The target is a Beta-Ig-H3/fasciclin protein from Euryarchaeota, possibly a single domain of it. Its site combines a hydrophobic patch (helical M79, I80 and L83, beside strand residue V100), a turn around P102, and an acidic edge at E114 and D116.

Target sequence: MKSILATLRESGSFDVFLDLVRTAGMEERLSTEGPYTLFVPDDDAFHEISRPELEAIRRNADRLGDTLNYHIVPGVHSMIDLLGIRTLRSLQGGDLAVEVAPEGVLVNDVAVVEADAWCTNGICHAVSALLLPPVARAVAVHG

Starting binder: MTREEIIEFLEREADEKVEYFYRTGRTIVVKYRFRNDEDGDEIFVILVISREGDRIRAVAYIEENGDRSIIELLR

Predicted structure:
């Protein structure tokens, strides 16, 4: 059994996500910290986001860090655990909504496509799209 | 055993078509959907089978019209 970081590297299916982690300087978090539940988009999942939007996230260090932390939840939540959970609090501070639906287990309407990859410092679930933190609505009622 | 062989086994045991299936390491997730002919309501079941050490856990999530239950089938 390997760390989250090592598990993702060995798979070969998470190269885009791993590049974002390296760019953000978050490799140690995924190798030594935890225990965590990581919702991790595989490389195919990045077809759901436009290249300009992904680059906008990547080149803004605060936004990239927030986005990556939004994929991380404290504690170990297996697929069986997720069946009974409605909300998880991410390291970013925003909530992830968990829904069990006819099309599968969804996190913010994003499907879990592979689950229960156990690691020394947590557990990984592959998801079908990058999870985007909720944008705080600065809707001022301007009169 | 191949993915197709597992699906065929599960469909035979459940007498229903498997609509969703994936397998990771020690966890299998299978989905079934039923339609109640009398009132047209749909019931869906997600069965998760996971090996934890020497034990096998099997948990069913069942939902009908927003009513949900979670039943552990093996202990």
């Amino acid at each position: 059994m390997k760390s989250i970081l090592a598990t993702l590297r060995e798979s070969g299916s998470f190269d885009v996500f791993l590049d974002l982690v390296r760019t953000a300087g978050m490799e140690e978090r995924l190798s030594t910290e935890g225990p965590y539940t990581l919702f991790v988009p595989d490389d195919d999942a990045f077809h759901e986001i436009s290249r300009p939007e992904l680059e906008a996230i990547r080149r803004n260090a605060d936004r990239l860090g927030d986005t990556l932390n939004y994929h991380i939840v404290p504690g170990v939540h297996s697929m069986i655990d997720l069946l009974g959970i409605r909300t998880l609090r991410s390291l970013q501070g925003g909530d992830l909504a968990v829904e069990v639906a006819p099309e599968g287990v969804l996190v913010n309407d994003v499907a879990v496509v592979e689950a229960d990859a156990w690691c020394t410092n947590g557990i990984c679930h592959a998801v079908s799209a990058l999870l985007l933190p909720p944008v705080a609505r600065a809707v001022a009622v301007h009169g | 055993m191949t993915r197709e062989e597992i699906i065929e086994f599960l469909e035979r045991e459940a007498d229903e078509k498997v609509e969703y299936f994936y397998r990771t390491g020690r966890t299998i997730v299978v989905k079934y959907r039923f339609r109640n002919d009398e009132d047209g309501d749909e019931i869906f079941v997600i069965l998760v089978i996971s090996r934890e050490g020497d034990r096998i856990r099997a948990v069913a999530y069942i939902e009908e019209n927003g009513d949900r239950s979670i039943i552990e089938l093996l202990r």

No binder here has been made or tested, and all structures and binding effects are predictions. Each trial mutates the template, the best design so far, which is initially this 75-residue minibinder. Mutated positions belong to the binder, and the residues they contact belong to the target.

## Trial 1

R to Y at position 26 changes a loop residue with no lasting target contact, and V to A at position 29 shortens a strand residue touching M79. How does predicted affinity change?

It probably stays about the same, and the template is kept. Neither new residue holds a contact, suggesting that the one with M79 matters little here.

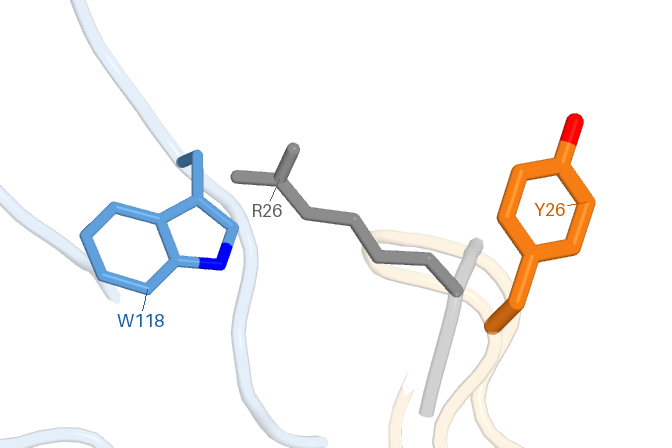
R to Y at position 26 near target W118, with the old side chain gray, the new one orange and target residues blue. Dashes in these pictures mark polar contacts in a single prediction; the text goes by what most predictions agree on, which may be fewer bonds.

## Trial 2

V to I at position 59 enlarges a strand residue against I80 and L83. R to I at position 68 removes a positive charge near the target's R86. Does the binder bind better?

No, predicted binding is far worse, with no reliable placement on the target. Relieving charge repulsion ought to help, so crowding at 59 may be responsible, though neither mutation is tested alone.

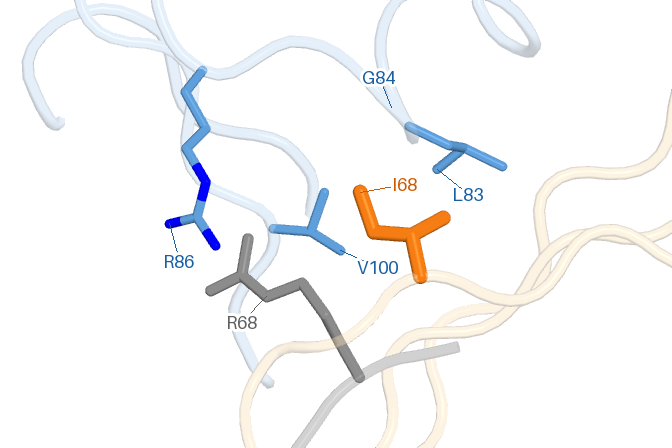
R to I at position 68, overlaid on the template's pose, near target L83 and R86.

## Trial 3

The mutations are R to L at position 26, K to E at 31, E to M at 63 and I to P at 70. Strand residue K31 lies against P102 and hydrogen-bonds to its backbone, E63 grazes V100, and I70 grazes L83 and G84. Is binding more or less avid?

Much less avid, the prediction suggests, and the docking is uncertain. Proline may disrupt the fourth strand, and glutamate brings negative charge near the target's E103.

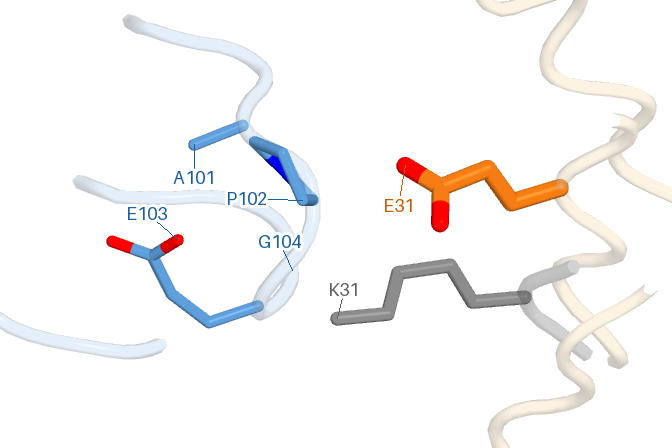
K to E at position 31, beside target P102 and E103.

## Trial 4

R to A at position 26 and K to E at 31 join F to M at 44 and I to V at 46. On the second strand, F44 covers V100, A101 and P102, while I46 meets V100. Is the effect enhancing, neutral or detrimental?

It is predicted to be detrimental, leaving no dependable binding geometry. Losing both the ring and the lysine may loosen the hold around P102.

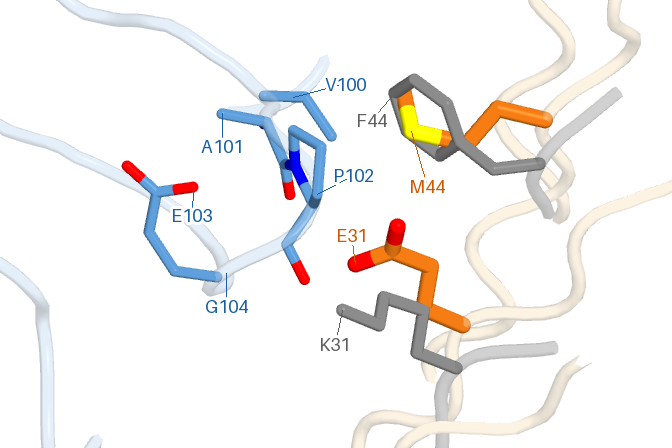
K to E at position 31 and F to M at 44, with target V100 through G104.

## Trial 5

T to N at position 24 replaces a helix residue that touches E114 and hydrogen-bonds to the A115 backbone. I to S at position 46 changes a partner of V100. Is the target held more firmly?

No, less firmly in the prediction, which cannot settle on a pose. Small, polar serine is probably poor cover for hydrophobic V100.

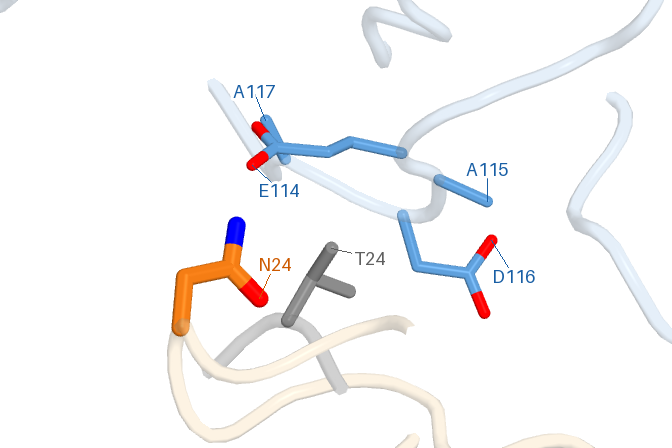
T to N at position 24, overlaid on the template's pose, near target E114 and A115.

## Trial 6

Y to T at position 22 removes a helix ring lying against E114 and A115, and I to P at position 46 alters the strand over V100. Is this likely to hurt the interaction?

Yes, it likely hurts badly, and the new contacts are uncertain. Proline lacks the backbone NH used in strand pairing, so the sheet itself may suffer.

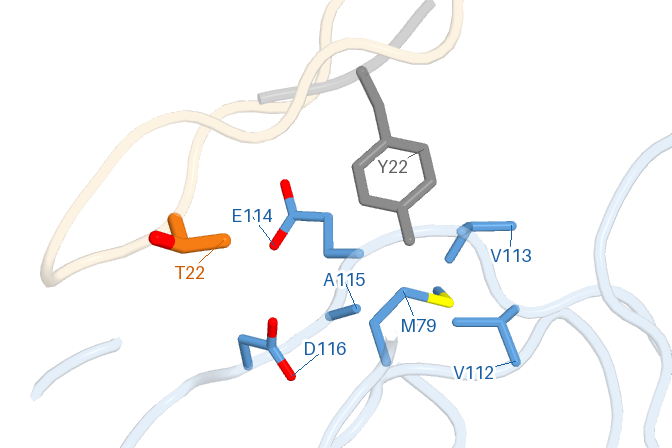
Y to T at position 22, overlaid on the template's pose, near target E114 and A115.

## Trial 7

F to L at position 44 replaces the ring over V100 through P102, while R to L at position 68 removes the charge near R86. What happens to affinity?

Predicted affinity falls sharply, and no convincing complex emerges. Leucine stays hydrophobic but may not replace a flat ring against the target's proline.

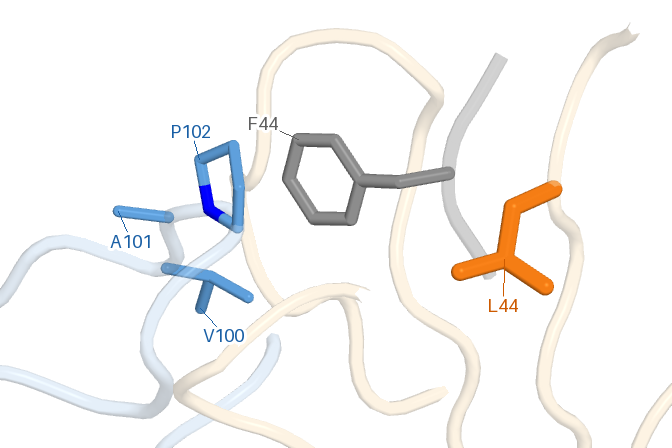
F to L at position 44, overlaid on the template's pose, with target V100, A101 and P102.

## Trial 8

Y to R at position 22 and F to M at 44 remove the rings facing E114 and P102. R to L at 57 changes a strand residue touching I80, and I to F at 70 adds bulk near L83. Does binding improve?

No, it is predicted to be much worse, with the binder's position unresolved. Flexible side chains may substitute poorly for the two rings, but the causes cannot be separated.

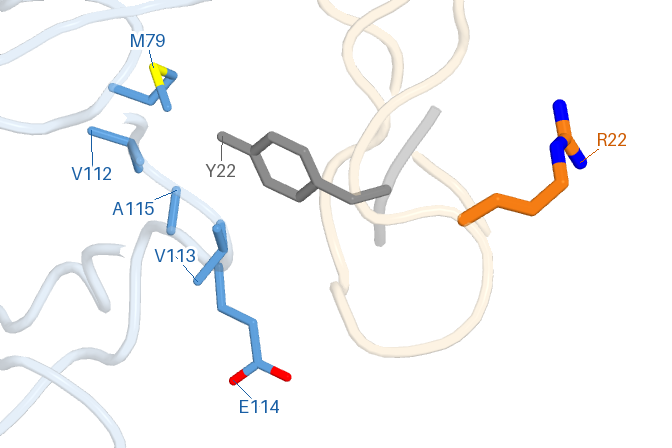
Y to R at position 22, near target E114 and A115.

## Trial 9

V to L at position 48 enlarges a second-strand residue nestled against M79, I80 and L83. S to F at position 50 replaces one that only brushes I80 and D116. Does avidity rise or fall?

It falls steeply in the model, which finds no trustworthy fit. The added bulk may push the sheet away from the target's helix.

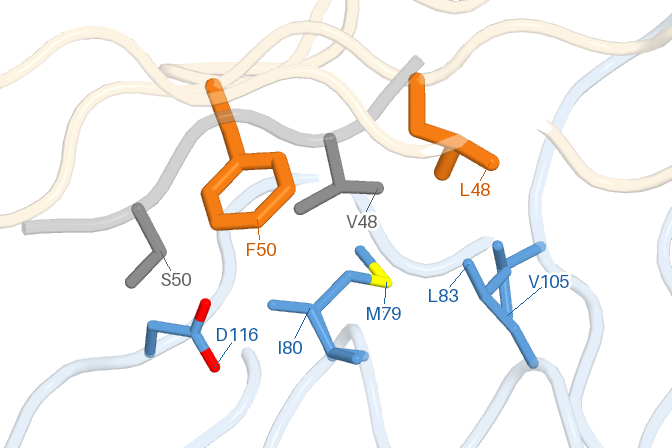
V to L at position 48 and S to F at 50, with target M79, I80, L83 and D116.

## Trial 10

T to L at position 24 changes the hydrogen-bond partner of A115, and R to E at 57 reverses the charge beside I80. R to A at 68 and I to R at 70 alter the strand near R86 and L83. How should the effect be classified?

It is strongly detrimental by prediction, and the pose is doubtful. Arginine at 70 may be unwelcome beside hydrophobic L83, among other possible causes.

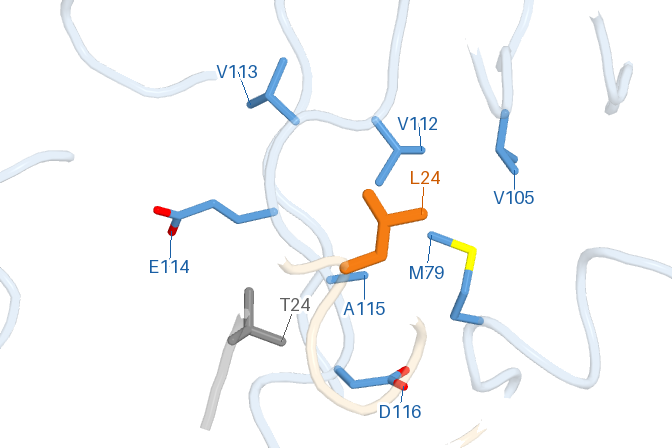
T to L at position 24, overlaid on the template's pose, near target E114 through D116.

## Trial 11

R to A at position 57 and V to G at position 59 strip back third-strand residues that both touch I80, with V59 also reaching L83. Is the grip firmer than the template's?

No, it is predicted to be weaker, with no clear docking. The hydrophobic patch probably loses cover, and glycine tends to destabilize strands.

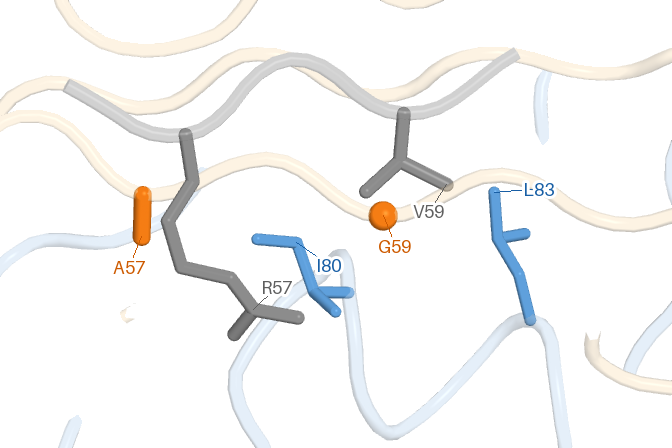
R to A at position 57 and V to G at 59, facing target I80 and L83.

## Trial 12

R to F at position 26 accompanies T to N at 27, K to F at 31 and V to M at 48. Loop residue T27 touches and hydrogen-bonds to D116, K31 bonds to P102, and V48 meets the target's helix. Does the interaction suffer?

Yes, it likely does, and the modelled placement is unreliable. Phenylalanine's side chain cannot hydrogen-bond to P102, and methionine may crowd the helix.

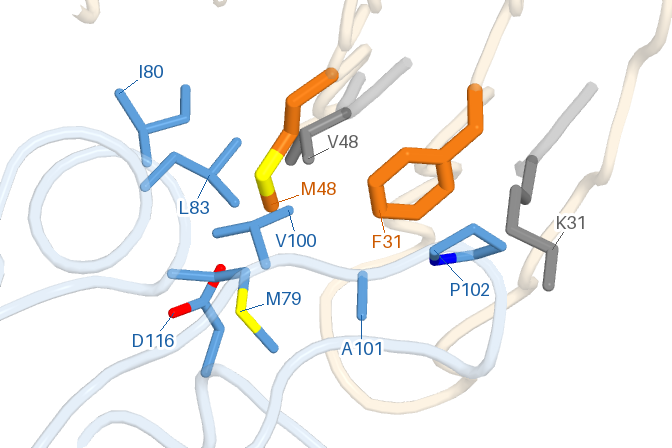
K to F at position 31 and V to M at 48, with target P102, M79, I80 and L83.

## Trial 13

Y to V at position 22 shrinks a partner of E114 and A115. V to L at 48, R to H at 57 and V to M at 59 all change residues touching I80. How does affinity respond?

It probably drops a great deal, and the contacts cannot be assigned. Enlarging both valines may again overfill the space against the helix.

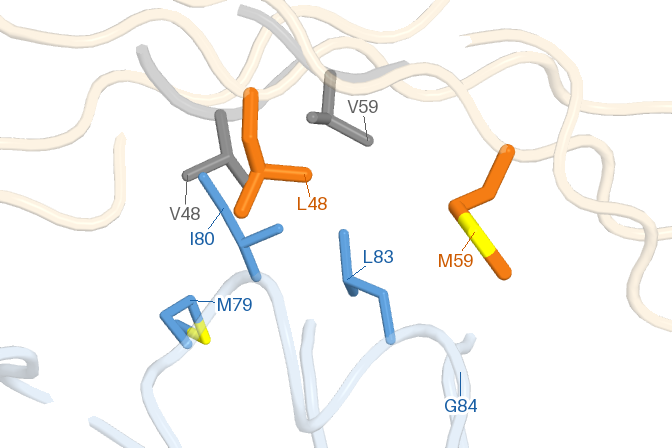
V to L at position 48 and V to M at 59, against target M79, I80 and L83.

## Trial 14

R to Y at position 26 comes with S to H at 50, V to T at 59 and E to F at 63. V59 rests on I80 and L83, while S50 skims I80 and D116, and E63 skims V100. Is binding any better?

No, the prediction is far worse and gives no settled complex. Tyrosine at 26 is tolerated in trial 1, so suspicion falls on the polar threonine or the added bulk at 50 and 63.

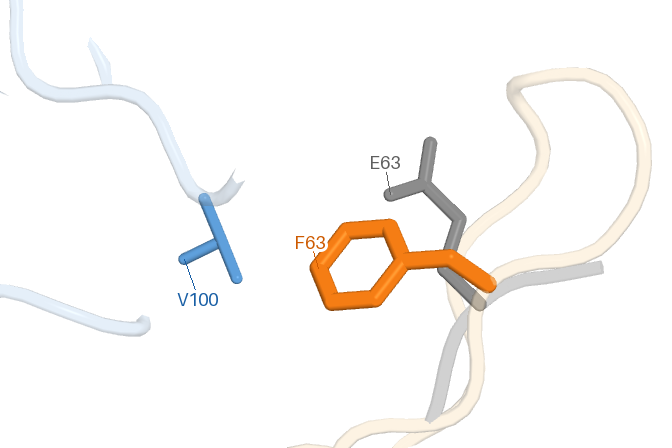
E to F at position 63, near target V100.

## Trial 15

The mutations are R to K at position 26, K to H at 31, I to V at 46 and S to E at 69. K31 bonds to P102 and I46 touches V100, while R26 and strand residue S69 hold no contact. Is binding more or less avid?

Far more avid, by prediction, and all four mutations enter the template. H31 hydrogen-bonds to the backbones of A101 and P102 and lies against P102 and G104. V46 still meets V100, K26 grazes D116, and E69 makes no stable contact. Binder Y20 also gains a hydrogen bond to the target's E103 backbone.

A compact ring that can hydrogen-bond may suit this turn, though no mutation is isolated. Valine at 46 also appears in the weaker design of trial 4, so it is no guarantee.

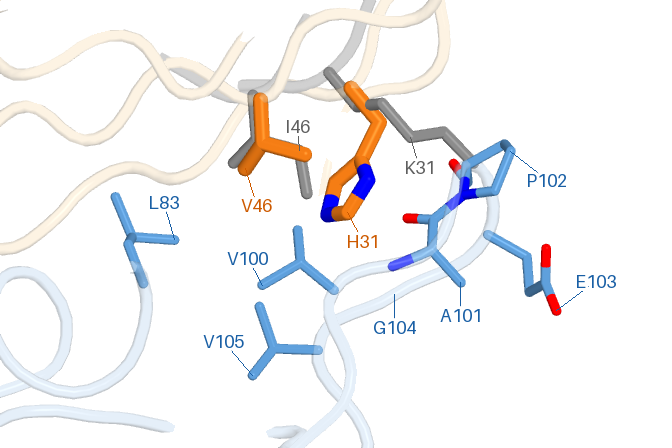
K to H at position 31 and I to V at 46, with target V100 through V105.

## Trial 16

Y to H at position 22 changes a ring now spanning V112 through A115. V to E at 29, F to W at 44 and R to D at 57 replace partners of M79, P102 and I80, respectively. Is the effect enhancing, neutral or detrimental?

It is computed to be severely detrimental, with no credible pose. Acids probably suit the hydrophobic helix poorly, and tryptophan may be too large.

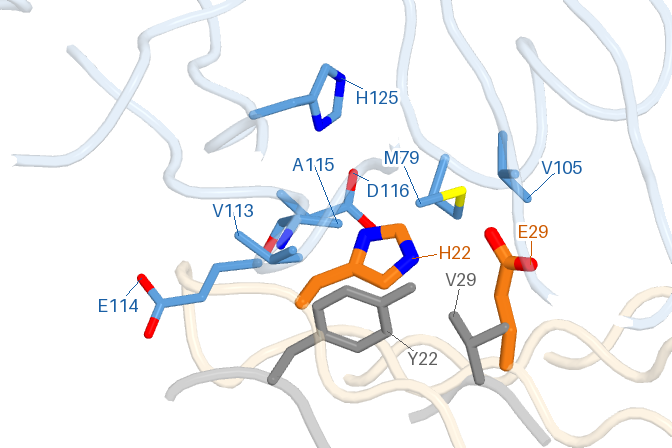
Y to H at position 22 and V to E at 29, overlaid on the template's pose, near target M79, E114 and A115.

## Trial 17

R to E at position 23 reverses a helix residue that forms a salt bridge with E114 and hydrogen-bonds to S13. V to G at position 59 removes the side chain against I80 and L83. Is the target bound more firmly?

No, far less firmly in the prediction, and the arrangement is uncertain. Glutamate could repel E114, while glycine probably leaves a gap.

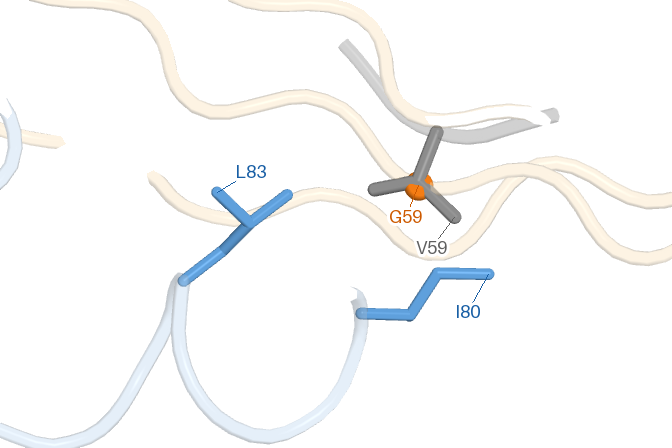
V to G at position 59, opposite target I80 and L83.

## Trial 18

R to K at position 23 keeps the positive charge by E114 and S13, and V to W at position 59 puts a large ring by I80 and L83. Is this likely to hurt?

Yes, predicted binding suffers greatly, with no secure docking. Since lysine can still form a salt bridge, crowding by tryptophan is the likelier cause.

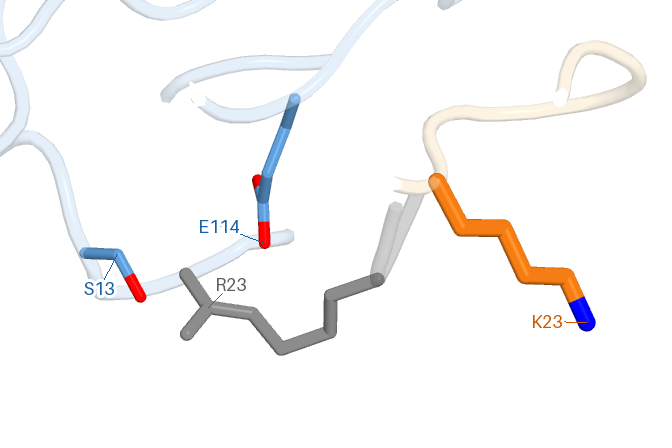
R to K at position 23, overlaid on the template's pose, with target S13 and E114.

## Trial 19

D to T at position 39 changes a loop residue with no regular contact. I to L at position 70 reshapes a residue now resting on L83. How does affinity change?

Predicted affinity rises greatly, and both mutations are kept. L70 still meets L83, and T39 holds no contact. Binder Y20 and H31 lose their hydrogen bonds to the E103 and A101 backbones, respectively. Leucine may fit L83 better, but the contacts do not explain the gain.

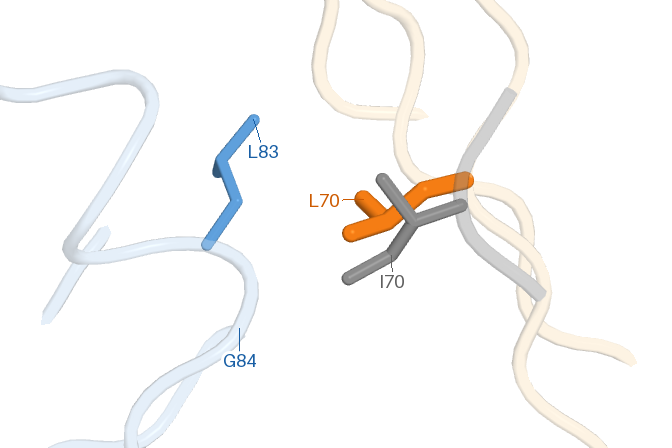
I to L at position 70, beside target L83 and G84.

## What the predictions favor

The best design combines the mutations from trials 15 and 19. It is predicted to bind far better than the start, with a confidently modelled interface.

Final binder: MTREEIIEFLEREADEKVEYFYRTGKTIVVHYRFRNDETGDEIFVVLVISREGDRIRAVAYIEENGDRELIELLR

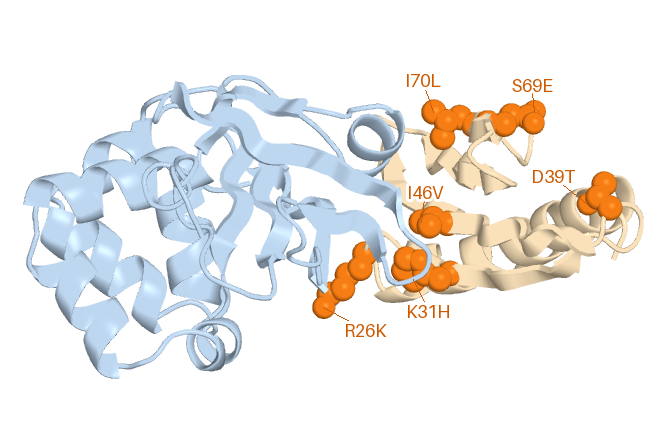
The final complex, with the target pale blue, the binder pale orange and side chains that differ from the start as orange spheres.

The predictions favor a sheet carrying modest hydrophobic side chains. Binder V48 and V59 fit against the target's I80 and L83, supported by R57, Y61 and L70, while V46 and Y61 cover target V100. Every replacement at 48 or 59, whether larger, smaller or polar, occurs in a weaker design, though always alongside other mutations.

At the target's turn, the favored binder residues are aromatic F44 over V100 through P102, and H31, which in the final model touches G104 while binder R33 meets P102. At the acidic edge, positive and polar groups fit: binder K26 forms a salt bridge with E114, and T27 hydrogen-bonds to D116. The earlier contacts from the binder's helix are not evident in the final model, so their importance is less certain.

The predictions argue against proline or glycine in the contacting strands, acids facing the hydrophobic patch or acidic residues, and extra bulk against the target's helix. Binder R68 stays near target R86 despite their like charges, and no design that replaces it is predicted to improve.